Mutations of a minibinder against a group II intron maturase

The target was a group II intron maturase from Actinomycetes.

Target sequence: MAFDKNRKQVYTGFLPAVSPDKLTEMSRKLAAWRIHRRTNQTLSEIARWLNPVLRGWFNYFTVFYPSRVKPLCERIDRHLMRWAQWKYERFKRSDKKARQWLKAVRERAPRLFAHWELRY

Starting binder: DEFIKAAIKFIKKVEKKIDKSIKEIKKLIKELKKTKDKEEKADIINELDAAILRYELFVEFYKDFVKLFKIIKKIDDPEEKEEYVKKLKKMMQ

The two are predicted to dock like this:
């Protein structure tokens, strides 16, 4: 009982898009996390609650919207960068320093965040 | 004919959502410029990022819809056409 039509749809490059309401929901959830405010948490504590959601999102996007995976990963990193800029005074006025620091963290702990296991 | 009218009505709703997201972004930029408190600024930047993501996702959805609609109009084979029509109808739900 194979769903050949559904399998054909998955392979054709015209995958069904999520509804506009679903897209709204996802973007609102990103804002609701308020990652930048979580300066009383460590990166490990943030990763603990964020990773399950990231795995769900990226499992979906990797299959159905692979072209959107890289921009979304980069966006998550910008939220972590802004968190770092709020937590540490030395990064407050330098996006470059915060980005370099986060890159160094990723190099030392490449599995800390679920999306860091993806190539982007 | 009825399907085409429904698709046009739907895509105009998506255009309105894109326009609304642009207005939201502009409003948030104005708020950011007027805000002096550091915590309020950070909250506005957080909301602005989500609004920009929403705009980008709606634009991508719009492009996919228009592309699929154009393909449907060019297909002569009824069976092939029906497959694409099912896809477009699903997007309209």
């Amino acid at each position: 009982m194979a769903f050949d039509k559904n399998r054909k749809q998955v392979y054709t490059g015209f995958l069904p898009a999520v509804s506009p309401d679903k897209l709204t929901e996802m973007s609102r959830k990103l804002a609701a996390w308020r990652i930048h405010r979580r300066t009383n948490q460590t990166l490990s504590e943030i990763a603990r609650w964020l990773n399950p959601v990231l795995r769900g999102w990226f499992n979906y996007f990797t299959v159905f919207y692979p072209s959107r995976v890289k921009p979304l990963c980069e966006r998550i990193d910008r939220h972590l960068m802004r968190w770092a800029q709020w937590k540490y005074e030395r990064f407050k006025r330098s996006d470059k320093k915060a980005r370099q620091w986060l890159k160094a963290v990723r190099e030392r702990a490449p599995r800390l965040f679920a999306h860091w296991e993806l190539r982007y | 004919d009825e399907f085409i009218k429904a698709a046009i009505k739907f895509i105009k709703k998506v255009e309105k959502k894109i326009d609304k997201s642009i207005k939201e972004i502009k409003k948030l930029i104005k708020e950011l410029k007027k805000t002096k408190d550091k915590e309020e600024k950070a909250d506005i930047i957080n909301e602005l990022d989500a609004a920009i993501l929403r705009y980008e996702l709606f634009v991508e959805f719009y492009k996919d819809f228009v592309k699929l609609f154009k393909i449907i109009k060019k297909i002569d084979d009824p069976e092939e056409k029906e497959e694409y029509v099912k896809k477009l109808k699903k997007m309209m739900q």

All structures and binding effects described here, however plausible, were computed rather than measured.

(1) The first mutant carried A42->I, at a helix 2 alanine that rested against target W86. Given this mutation, the binder was predicted to bind far worse than the starting design, which remained the current lead. I42 touched target H36 as well as W86, but binder N46 lost its hydrogen bond to the target A31 backbone. The branched side chain may have been too bulky here.

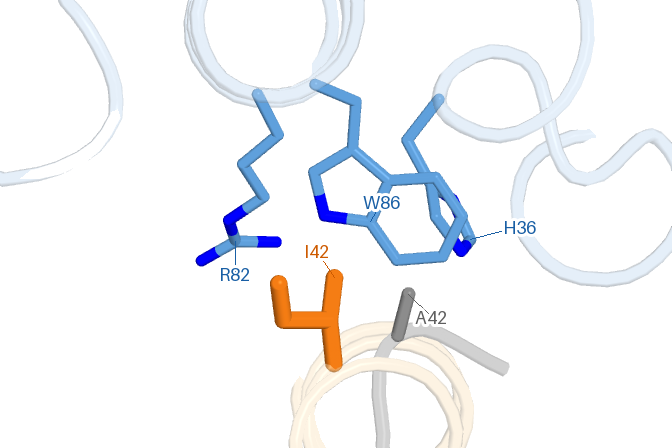
A42->I, with the old side chain gray, the new one orange and target H36, R82 and W86 blue. In every panel, a dashed line is a polar contact in that particular model; only those that persist from model to model count as bonds in the text.

(2) D49->E/L53->R/L57->E/F61->V altered binder residues that together contacted target P20, L23, S27, R75 and H79. In the predictions, this mutant greatly underperformed the current lead. It could not be placed reliably on the target. Charges on a hydrophobic face were a possible cause, although no single mutation could be blamed.

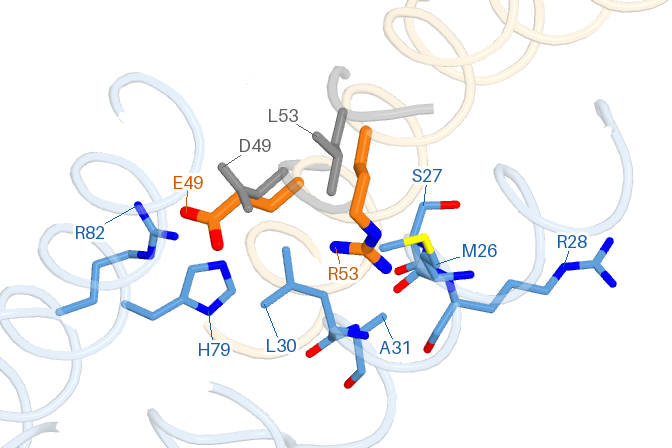
D49->E/L53->R laid onto the earlier design's pose, near target S27, L30 and H79.

(3) In E47->D/K87->I, the original glutamate grazed target A31 and the lysine had no steady partner. The modelled interface was more stable, and the mutant became the current lead. D47 formed a salt bridge with target R34, while I87, on helix 3, lay against target Y11 and L15. Either the charge pair or the nonpolar contact could have contributed.

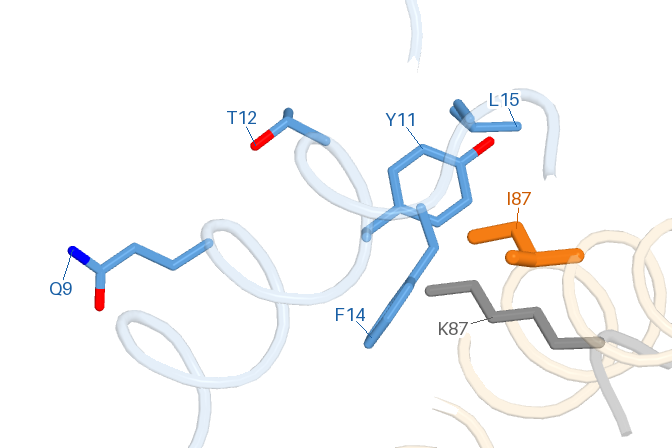
K87->I beside target Y11, F14 and L15.

(4) I52->S/E56->R replaced two partners of target R75: I52 packed against it and E56 paired with its charge. Owing to these mutations, the predicted complex weakened sharply. No dependable binding position emerged. Serine offers less packing surface, and an arginine at 56 might have repelled target R75.

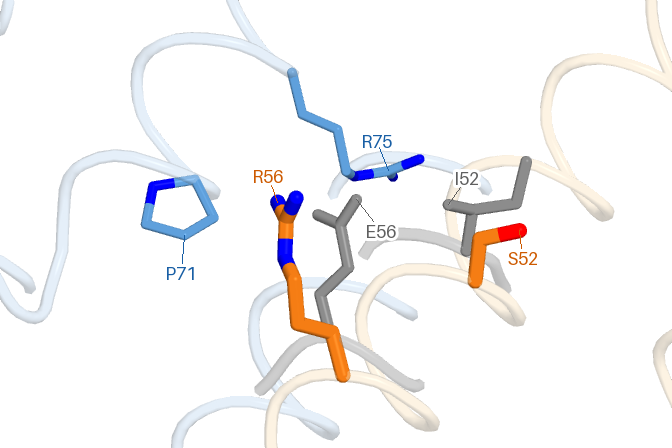
I52->S/E56->R beside target P71 and R75.

(5) I71->L changed a helix 2 residue with no persistent target contact in the current lead. The net prediction was essentially unaffected binding, and the mutation was not kept. L71 reached target R7, but this exchange of similar hydrophobic side chains apparently mattered little.

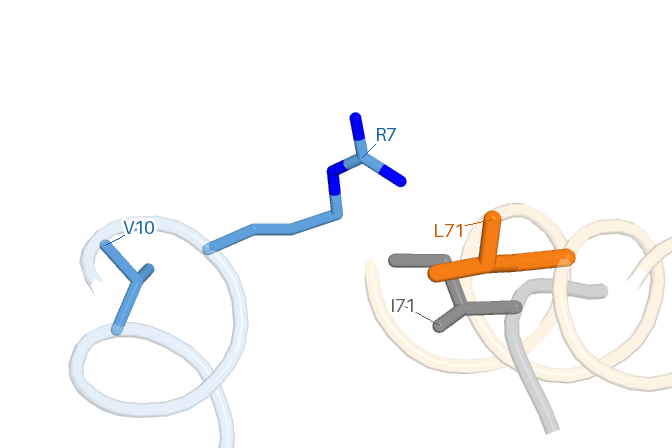
I71->L beside target R7 and V10.

(6) E56->Q/F58->R/D64->E/E80->N came next. Binder E56 had paired with target R75, F58 had covered target P20 and L23, D64 had contacted target F14 and R68, and E80 had no steady partner. With these mutations, the binder was expected to bind far worse than the current lead. Its placement was uncertain, perhaps because a salt bridge was removed while a charge was set against a nonpolar patch.

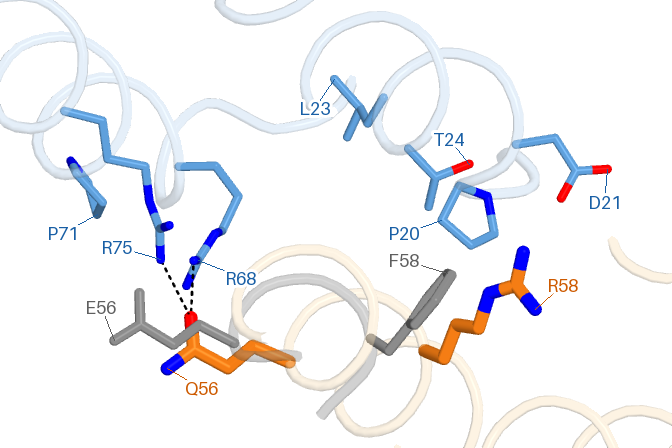
E56->Q/F58->R with target P20, L23, R68 and R75.

(7) N46->T replaced an asparagine that hydrogen-bonded to target H36, H79 and the backbone of A31. The binder bearing it underperformed the current lead in the predictions. T46 touched target A31 and bonded to H36, but lacked the other hydrogen bonds. Threonine's shorter reach probably could not reproduce the amide's geometry.

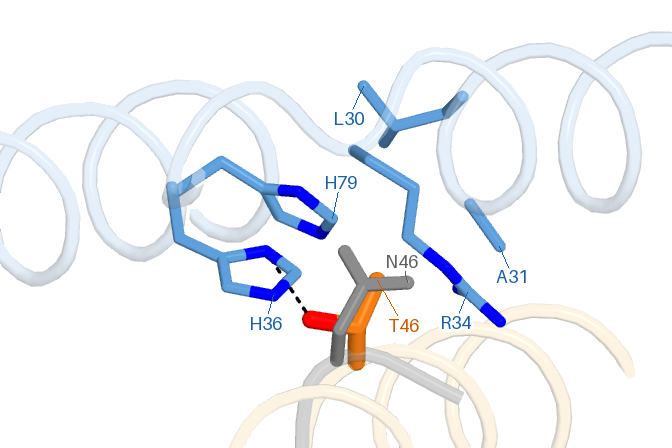
N46->T beside target A31, H36 and H79.

(8) In I52->E/E60->V/E80->L/K90->R, binder I52 had leaned on target R75, E60 had formed a salt bridge with target R68, K90 had brushed target A17, and E80 had no regular contact. The computed interface was more stable, and all four mutations entered the current lead. E52 added a salt bridge to target R75, and V60 still packed against target R68, whereas L80 and R90 made little or no contact. The new charge pair may have helped, but its effect was not isolated.

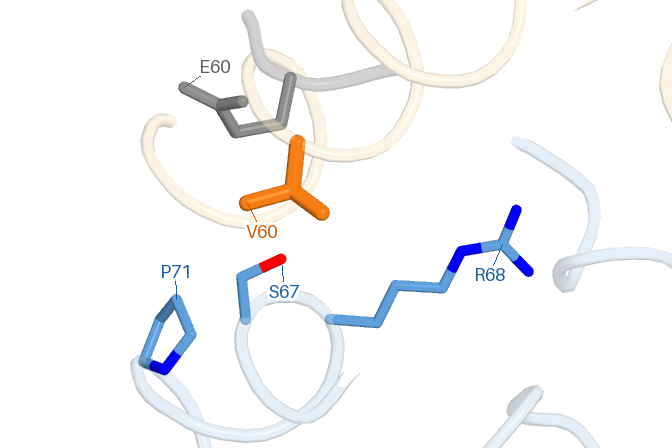
E60->V beside target S67, R68 and P71.

(9) V14->I/N46->Q/E52->Q/Q93->K changed the binder residues bonded to target A31 and H79 (N46) and paired with target R75 (E52), plus two that skimmed target P20 and S19. The overall prediction was much poorer binding than the current lead. Q46 bonded to target H36, H79 and R82 but not the A31 backbone, Q52 held target R75 by only a hydrogen bond, and I14 and K93 had no steady partners. Losing the backbone bond or the charge pair may have outweighed the gains.

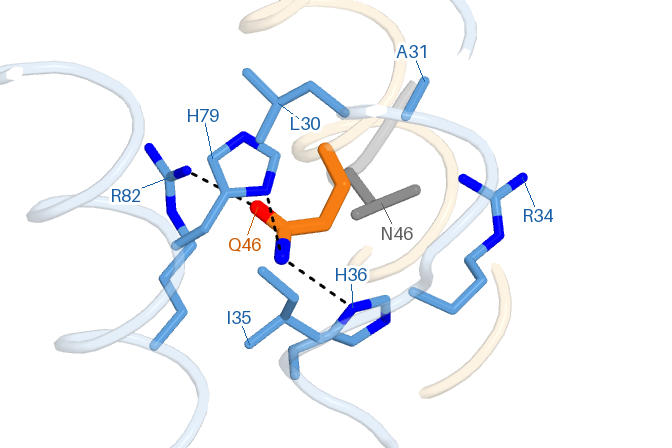
N46->Q beside target A31, H36, H79 and R82.

(10) A50->L/R54->Q replaced an alanine lying against target A31 and an arginine that touched target T24 and hydrogen-bonded to S27. With this pair, the modelled complex weakened greatly relative to the current lead. L50 met target L30, A31 and H79, Q54 retained only target T24, and the binder shifted. The larger residue at 50 may have displaced the helix, although Q54 could also have contributed.

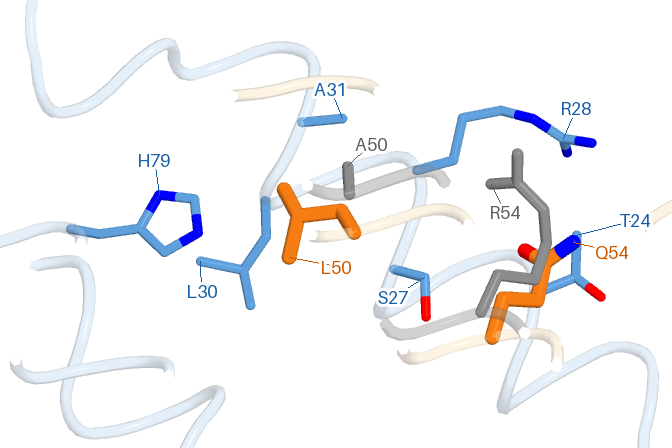
A50->L/R54->Q beside target T24, S27, A31 and H79.

(11) R54->L changed only that arginine, which contacted target T24 and S27 and lay near the positive charge of target R28. Given this mutation, the binder was predicted to bind better, and it became the current lead. L54 packed against target L23, T24 and S27. The binder shifted, gaining a backbone hydrogen bond from A50 to target S27 and losing the salt bridge from E52 to target R75. Leucine plausibly relieved repulsion while extending nonpolar packing.

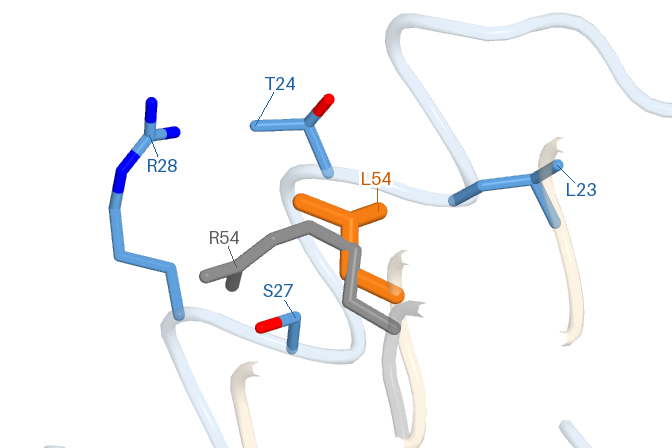
R54->L beside target L23, T24, S27 and R28.

(12) I45->R replaced an isoleucine resting on target R82. The mutant was computed to perform like the current lead and was not retained. R45 only grazed target R82, suggesting that this packing contributed little.

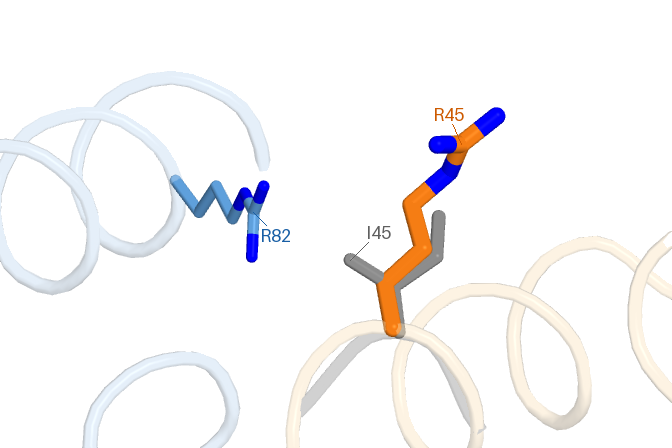
I45->R beside target R82.

(13) In I22->K/F61->H, binder I22 had no steady contact, whereas binder F61 covered target V18, S19, P20 and L23. The predicted interface was less stable than that of the current lead. K22 remained unengaged, and H61 bonded to the target V18 backbone but packed only against P20. The polar ring probably recovered too little of the lost hydrophobic contact.

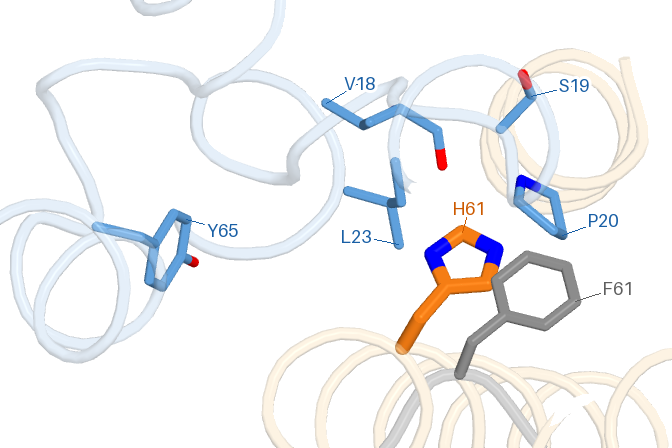
F61->H beside target V18, S19, P20 and L23.

(14) E52->K/F61->K altered a glutamate now in marginal contact with target R75 and the same phenylalanine over target P20 and L23. The computed result was far poorer binding than the current lead. The binder adopted a different pose, with K52 unpartnered and K61 just reaching target Y60. Lysine likely suited neither the positive surface nor the nonpolar patch, though these effects were not separated.

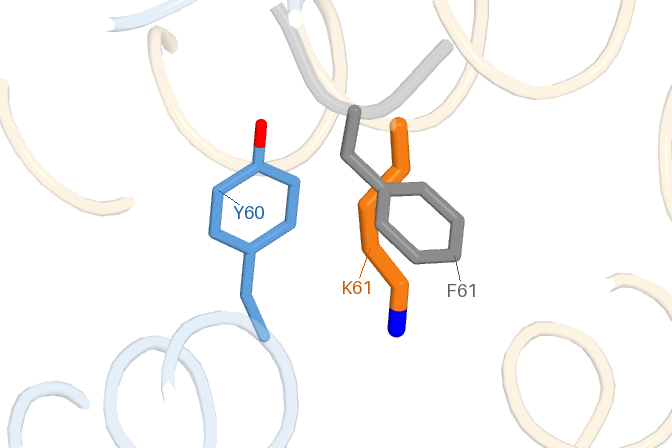
F61->K near target Y60, with the old binder laid onto the new pose.

(15) L57->K replaced a leucine nestled among target L23, M26 and F61. Owing to this mutation, the modelled complex became much weaker than the current lead's. K57 kept contact with target L23 and bonded to the target R68 backbone, but left the other two partners. A charged side chain appeared poorly suited to this hydrophobic pocket.

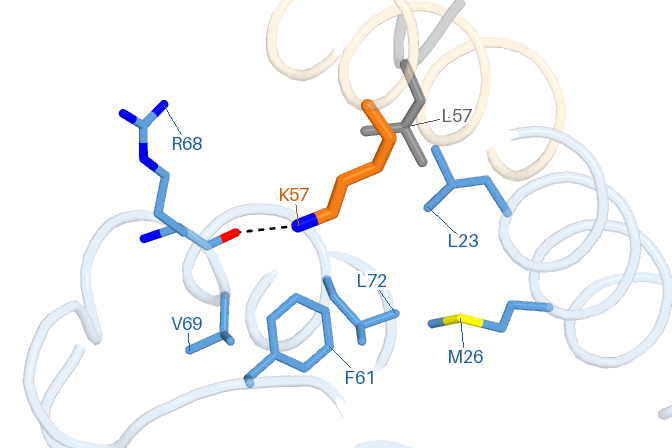
L57->K beside target L23, M26, F61 and R68.

(16) In N46->Q/R90->L, the asparagine had bonded to the target A31 backbone and touched H36, while the arginine had skimmed target G13 and A17. Given both mutations, the binder was expected to bind far worse than the current lead. Q46 again exchanged the backbone bond for bonds to target H36, H79 and R82, and L90 made no lasting contact. Every replacement of N46 had lost that backbone bond, suggesting that it mattered more than added side-chain bonds.

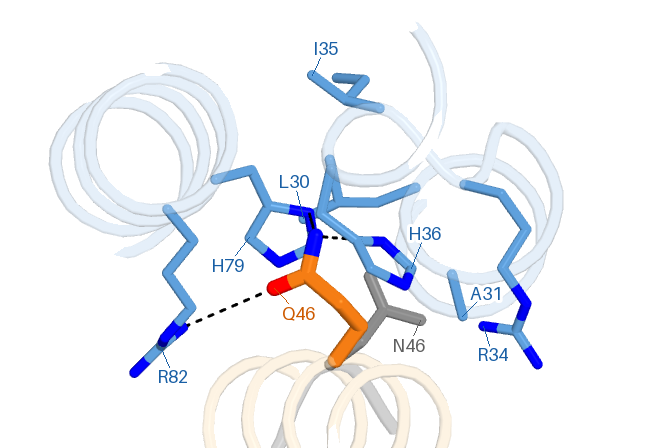
N46->Q with target A31, H36, H79 and R82.

(17) In I29->K/L53->W/L54->G/F58->L, binder L53 had touched target L72 and R75, L54 and F58 had together covered target P20, L23, T24 and S27, and I29 had no steady partner. This mutant performed like the current lead in the predictions and was not adopted. W53 additionally reached target M26, S27, L30, W57 and F61, while G54 scarcely met target S27, L58 kept only target P20, and K29 stayed unengaged. The tryptophan's broad packing may have offset the losses nearby.

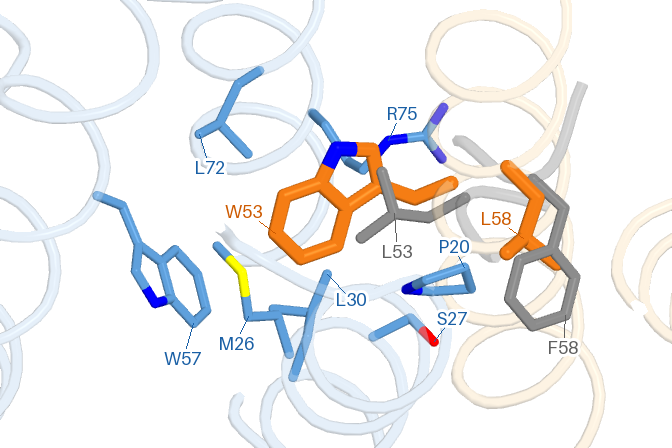
L53->W/F58->L with target P20, M26, L30, W57 and L72.

The best design was mutant 11, which carried E47->D/I52->E/R54->L/E60->V/E80->L/K87->I/K90->R and was predicted to bind far better than the starting binder.

Final binder: DEFIKAAIKFIKKVEKKIDKSIKEIKKLIKELKKTKDKEEKADIINDLDAAELLYELFVVFYKDFVKLFKIIKKIDDPELKEEYVKILKRMMQ

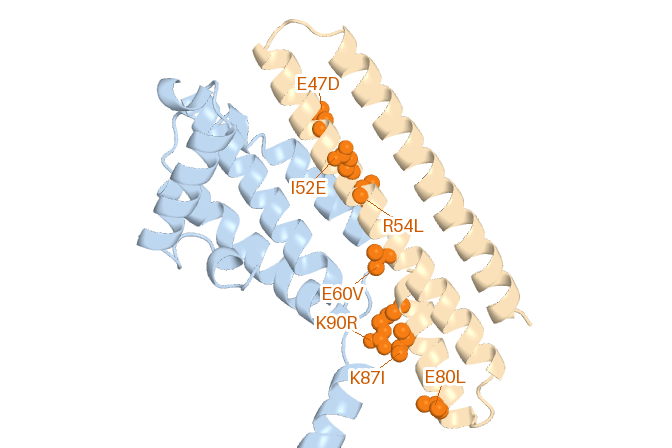
The final complex, with the target pale blue, the binder pale orange and side chains differing from the start as orange spheres.

The predictions favored an interface carried by binder helix 2. Hydrophobic side chains at binder positions 54, 57, 58 and 61 covered the patch around target P20, L23 and M26, with the clearest support for leucine at 54 and 57. Binder position 53 accepted leucine or, alongside smaller neighbors, tryptophan. Acidic residues at binder positions 39, 43, 47, 49 and 56 matched target R34, R37, R68, R75 and R78, although none was tested alone. Asparagine was preferred at 46, where it reached the target A31 backbone, and alanine at 42 and probably 50. Binder positions 45 and 71 tolerated the substitutions tried.

The predictions disfavored added bulk at binder position 42, replacement of N46, and polar or charged residues on the hydrophobic face. They also argued against positive charge near target R28 and, on evidence from combined mutations only, near target R75.